Mutations in a minibinder against an HPt domain-containing protein

The target is an HPt domain-containing protein from Rhodobacterales.

Target sequence: MIDWTRVADLHDEIGEAGFNEVVEVFVQEMDSIVAQLRDAPEPHQLEMTLHALRGGLLNLGFTHVSALCQQGEALAAKGHPDQVDTRSIVQGYDAACQIFLSEVAQRLGHKASAG

Starting binder sequence: RRRRRRRRRRRRRRERRELYSEEYDAAEGKIKLKWEEERLKHREEKLKQTKDPQKREALRFLIRLLRVTIQDFEEVLEEKEQ

Predicted starting complex, target first:
Amino acid sequence: MIDWTRVADLHDEIGEAGFNEVVEVFVQEMDSIVAQLRDAPEPHQLEMTLHALRGGLLNLGFTHVSALCQQGEALAAKGHPDQVDTRSIVQGYDAACQIFLSEVAQRLGHKASAG
Amino acid sequence: RRRRRRRRRRRRRRERRELYSEEYDAAEGKIKLKWEEERLKHREEKLKQTKDPQKREALRFLIRLLRVTIQDFEEVLEEKEQ
């Protein structure tokens, strides 16, 4: 579901002090894009929307949802935006976010809080 | 430590290049590249409006990350045109 090796690579690249803020800003951006899929997605913009989401999710290590976005992007590019399973993409994103937020500290092996 | 970071970057870049190279012809790739450049402008505009120093640093990182992605994609498109 989540590529924790990529998450750890991202954490090393950013540094501990900045990691949470980068993730927060990144997730806010992804949430804004996913919101376009929750309502009545515009068929003419679906390819562009899924391309943006695919790239962002891959950077966060959400490799499964990114692959769903890639499949949808390809369908939309071939003239079949009505066949894109946006519900599965939205549901997968929401599940990946819950897993990520609940597990990231454990997966990165960070120190337990003193308080 | 620096060698591991460079190795991880090369692996990520290679994976992106393989995906984009297989899916997009040159004309499609130019359109996708334009979409990434518009996203970069959006992040740059958001940075100008952001005052919180921690959020500014986060946006600078995200801008740098997107510039690397754009550069990787430009290299793939140049290879296809050769």

All structures and binding outcomes here come from computation, and none has been measured.

1. By the model's reckoning, the binder mutant L62R binds far more weakly than its parent, the starting design. L62, in the binder's third helix, packs against the target's V22, V25 and F26. Arginine makes no lasting contact there, and the binder adopts a different pose. This nonpolar patch offers nothing to compensate a buried charge, which probably explains the loss.

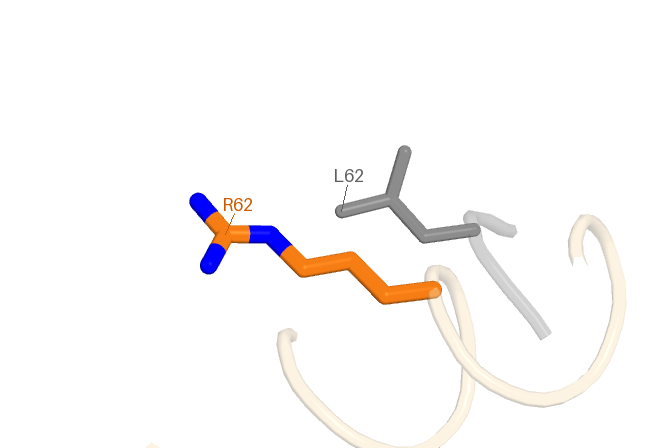
L62R, with the parent laid onto the new pose, the old side chain gray and the new one orange; target residues, blue in the close-ups, are too distant to be drawn here. The close-ups each come from a single predicted structure, whose polar contacts are dashed; the text goes by what most predictions agree on, which may be fewer bonds.

2. The E36A mutant is dropped, with much poorer predicted binding. E36, in the binder's second helix, forms a hydrogen bond with the target's H51, which a methyl side chain cannot do. No reliable pose emerges for the mutant, suggesting that this polar contact helps to locate the binder.

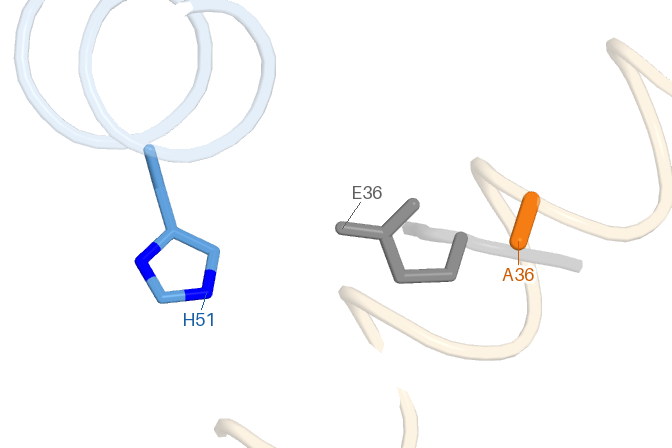
E36A and the target's H51.

3. After L77I, the binder likely binds much more tightly, and this mutant becomes the parent. Neither leucine nor isoleucine at this third-helix position keeps contact with the target. Elsewhere, binder R5 gains packing against target D9 and D12 and a salt bridge to D12. Binder R11 and R12 lose their bridges to target D9 and E13, respectively, and binder Y24 stops packing on target H51. The β-branched side chain may alter how the binder's helices sit together, but the contacts do not explain so large a gain.

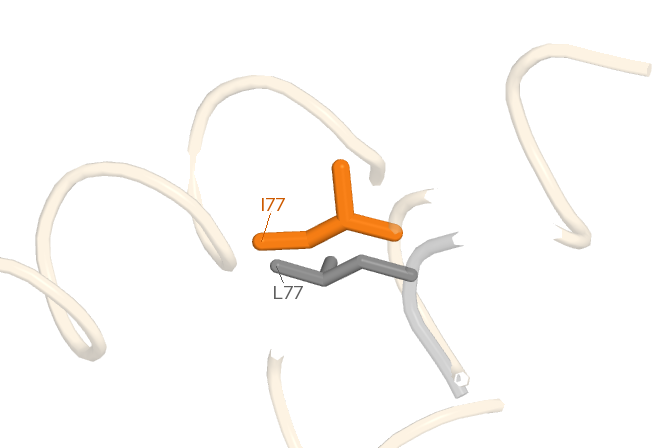
L77I, with no target residue near enough to be drawn.

4. Following R64K, the modelled complex is about as stable as before, and the parent is retained. R64, in the third helix, has no steady partner on the target, whereas lysine forms a salt bridge with target E13. Meanwhile, binder R39 loses its bridge to target E29. The two changes may cancel, or both ion pairs may contribute little.

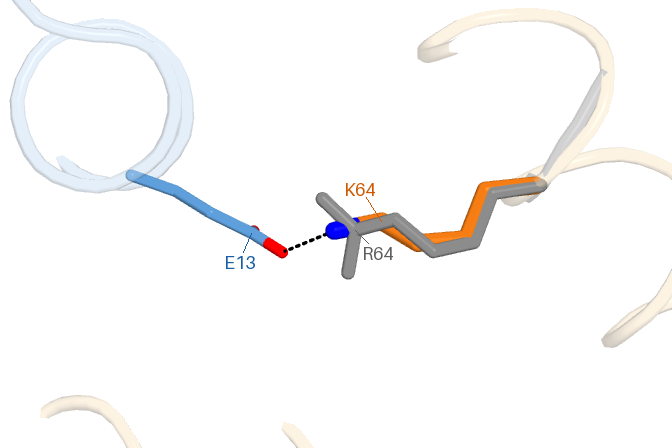
R64K and the target's E13.

5. The model makes R5K a weaker binder than the parent. R5, in the first helix, lies against target D9 and D12 and pairs with the charge of D12. Lysine preserves the salt bridge but not the packing. Binder R8 also loses contact with target T5, while binder E23 gains a hydrogen bond to target Q70. Keeping the charge is not enough to keep the predicted affinity, though the contacts leave the cause uncertain.

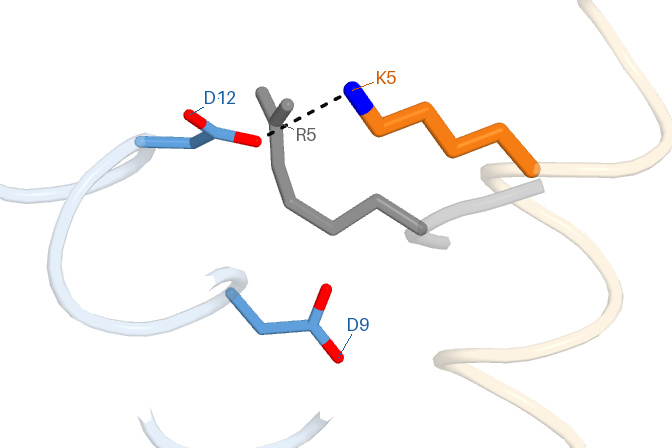
R5K with the target's D9 and D12.

6. The R12F mutant is kept as the new parent, since it is predicted to bind better. In the outgoing parent, this first-helix arginine forms a salt bridge with target D9 but also presses against the like-charged target R6. Phenylalanine packs on both R6 and L58 of the target. Binder R16 gains contact with that leucine too, while binder K55 leaves target E21. The ring plausibly relieves repulsion and covers nonpolar surface, outweighing the lost ion pair.

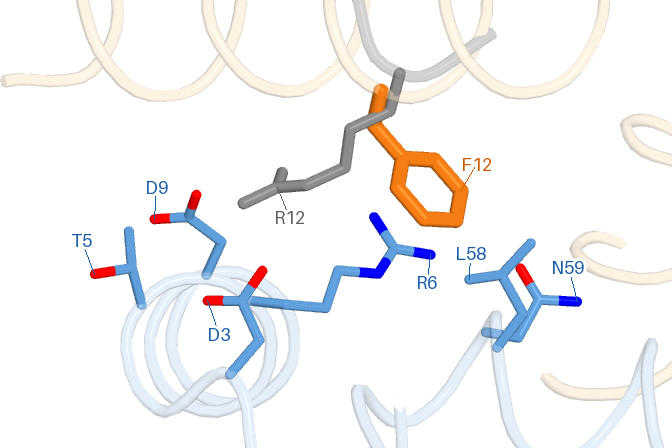
R12F among target residues including R6, D9, L58 and N59.

7. With L62R, now made in the parent carrying L77I and R12F, the binder likely binds far more loosely. Once again, packing against target V22, V25 and F26 disappears, the arginine finds no stable partner, and the pose changes. Improvements elsewhere apparently cannot offset a charge at this hydrophobic site.

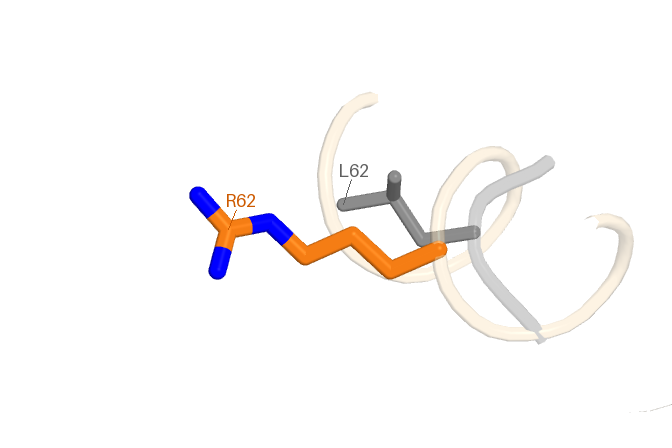
L62R, with the parent laid onto the new pose and no target residue close enough to be drawn.

8. Following E28Q, the computed stability of the complex is essentially unchanged, so the parent stands. E28, in the second helix, makes no persistent target contact, and glutamine only grazes target E47. Binder A58 picks up packing against target V25. Removing a negative charge near an acidic residue might seem helpful, but this position appears too peripheral for it to matter.

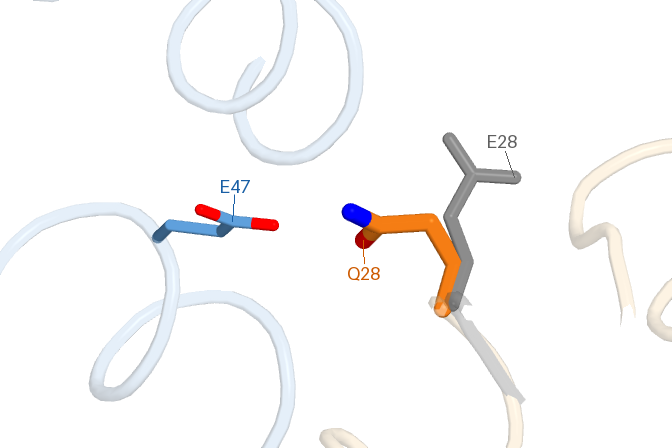
E28Q and the target's E47.

9. By the model's estimate, R5S binds about as well as the parent and does not replace it. Serine gives up the arginine's packing and its salt bridge to target D12, and just brushes target D9. Binder R9, one helical turn along, forms a new bridge to target E13, which may compensate. The R5 contacts are therefore not indispensable, and the setback with lysine cannot be blamed simply on lost packing.

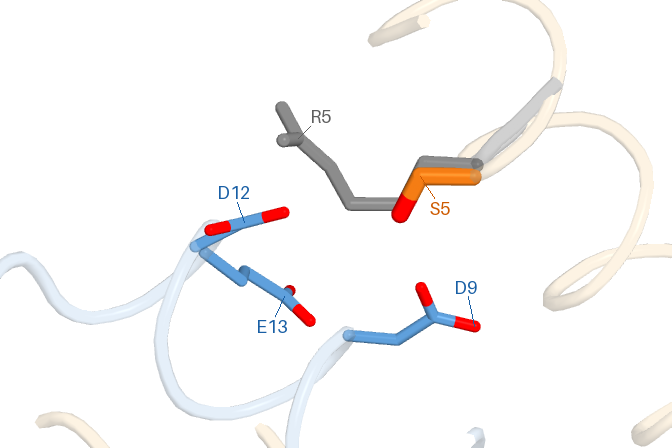
R5S with the target's D9, D12 and E13.

10. The R43N mutant is set aside, as its predicted binding is weaker. R43, in the second helix, forms a salt bridge with target E29, which the shorter, neutral asparagine scarcely reaches. Binder K46 takes over the bridge, and the third helix changes its contacts: A58 gains target V25 and F61 gains target F26, but L62 loses target V22 and V25. The original ion pair may thus help to seat the neighboring hydrophobic contacts.

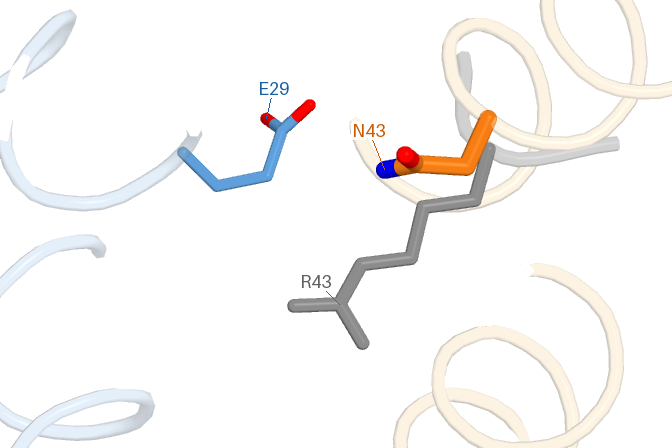
R43N and the target's E29.

11. After F61R, the binder is expected to hold the target more loosely, and the parent stays. F61, in the third helix, spans target L10, E13, I14 and V22. Arginine retains only V22 and forms no salt bridge with E13. Binder L65 now reaches target L10, and binder Q54 and K55 touch target E21, without making up the loss. A broad nonpolar ring seems to fit this largely aliphatic surface better than a flexible cation.

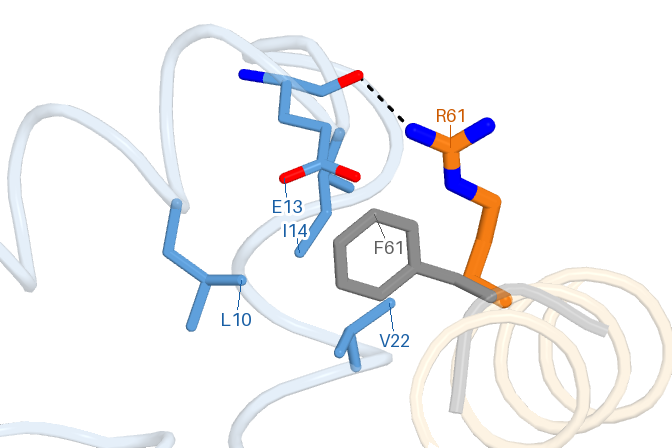
F61R with the target's L10, E13, I14 and V22.

12. Following K32H, the predicted complex is less stable, and the mutation is not kept. K32, in the second helix, forms salt bridges with both E47 and E73 of the target while lying against its H51. Histidine still packs on H51 and hydrogen-bonds to E47, but neither salt bridge survives. Being shorter and mostly uncharged, it is probably a poor substitute between two carboxylates.

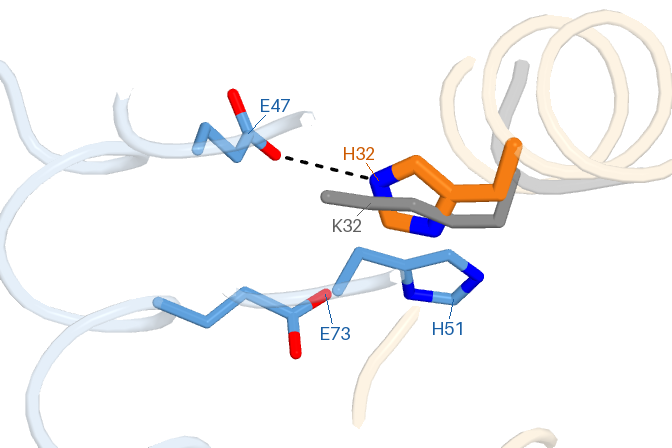
K32H with the target's E47, H51 and E73.

13. The model rates K32N a far weaker binder than the parent. No dependable pose is found, so the new contacts cannot be described. Asparagine lacks the charge and reach with which lysine joins target E47 and E73, and it has no ring to lay against target H51. That may be why it fares worse than histidine.

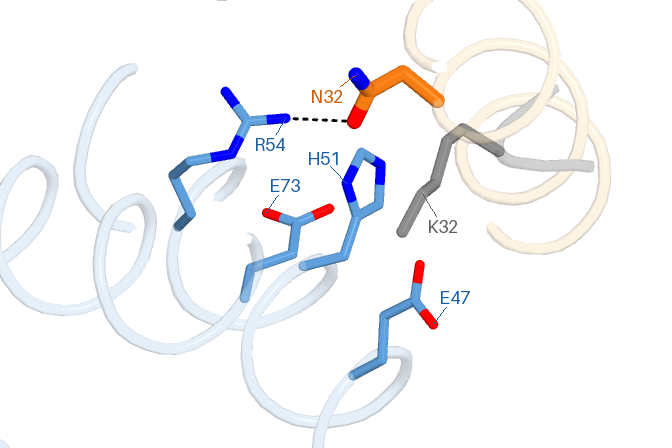
K32N with the target's E47, H51, R54 and E73.

14. The Y20R mutant is discarded, with lower predicted affinity. Y20, in the first helix, only skims target R54, and arginine makes no steady contact. Nearby, binder F12 loses its packing on target L58, and binder Y24 loses its hydrogen bond to target H51. The tyrosine may support these neighbors, or a new positive charge may be unwelcome near target R54.

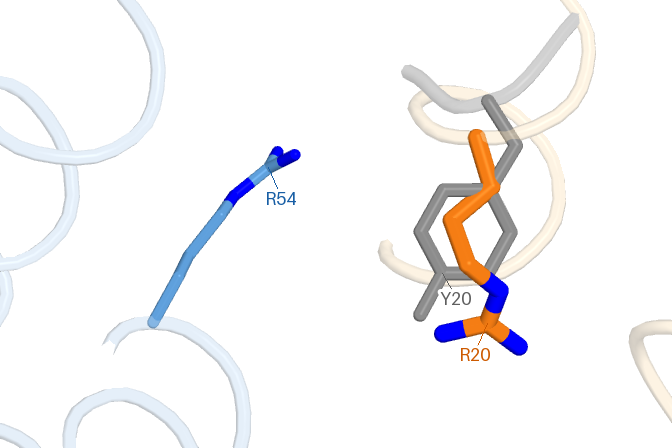
Y20R and the target's R54.

15. After R1Y, the binder likely binds much as before, and the parent is unchanged. Neither side chain at the binder's N-terminus stays in touch with the target. Binder R9 gains a salt bridge to target E13, with no evident net benefit. The indifference to such different side chains fits a position outside the interface.

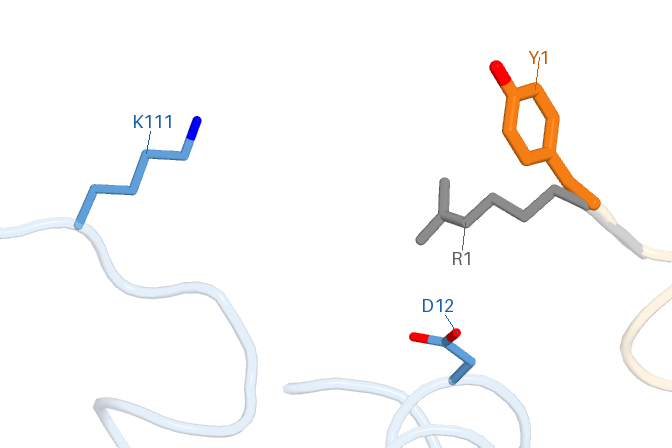
R1Y with the target's D12 and K111.

16. Following F12L, the modelled complex is far less stable, and phenylalanine is retained. F12 packs against target R6 and L58, whereas leucine makes only glancing contact with target R6 and D9. Binder R16 also loses its packing on target L58. Leucine removes the charge repulsion just as phenylalanine does, so that alone seems insufficient. The ring's reach and flat face probably matter, and leucine offers neither these nor the original arginine's salt bridge.

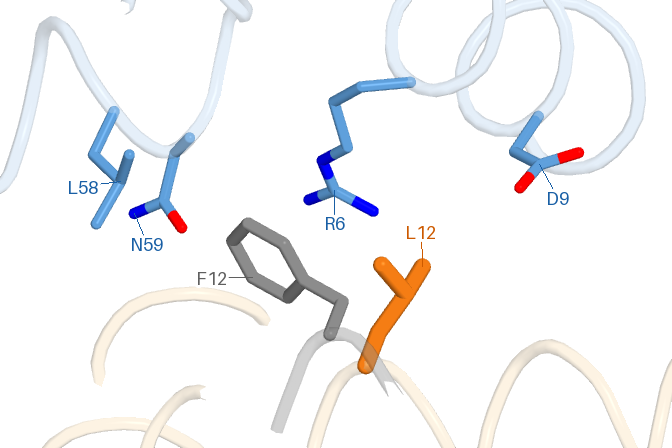
F12L with the target's R6, D9, L58 and N59.

The best design overall carries L77I and R12F. It has a confidently predicted interface and is expected to bind far better than the starting design.

Final binder sequence: RRRRRRRRRRRFRRERRELYSEEYDAAEGKIKLKWEEERLKHREEKLKQTKDPQKREALRFLIRLLRVTIQDFEEVIEEKEQ

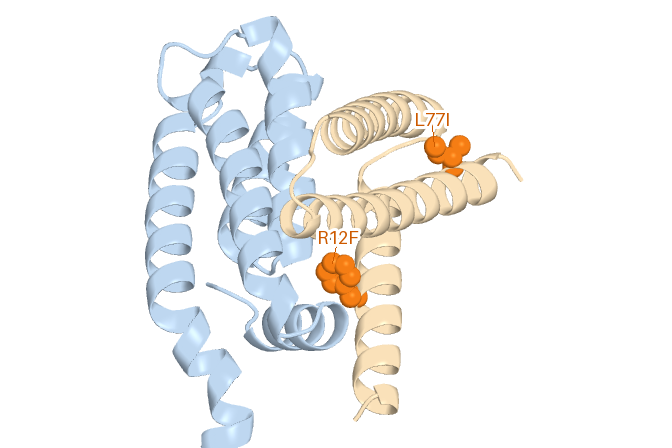
The final complex, with the target pale blue, the binder pale orange and the mutated side chains I77 and F12 as orange spheres.

The predictions favor a binder that covers the target's nonpolar surfaces with substantial hydrophobic side chains. Binder L62 meets target V22, V25 and F26, binder F61 meets target L10, I14 and V22, and binder F12 bridges target R6 and L58. Arginine is disfavored at all three positions, and position 12 prefers an aromatic ring to leucine.

They also favor well-placed polar groups: a long cation at binder position 32 between target E47 and E73, a hydrogen-bonding glutamate at 36 for target H51, and arginine at 43 for target E29. Shorter, neutral replacements at these positions are best avoided. Binder Y24 and W35 also engage target H51, although neither is tested by mutation.

Away from the main contacts, the predictions prefer isoleucine to leucine at binder position 77 and tyrosine to arginine at 20. The changes tried at 1, 28 and 64 make little difference, and position 5 accepts serine but is worse with lysine. An extra salt bridge at the edge of the interface does not by itself promise tighter predicted binding.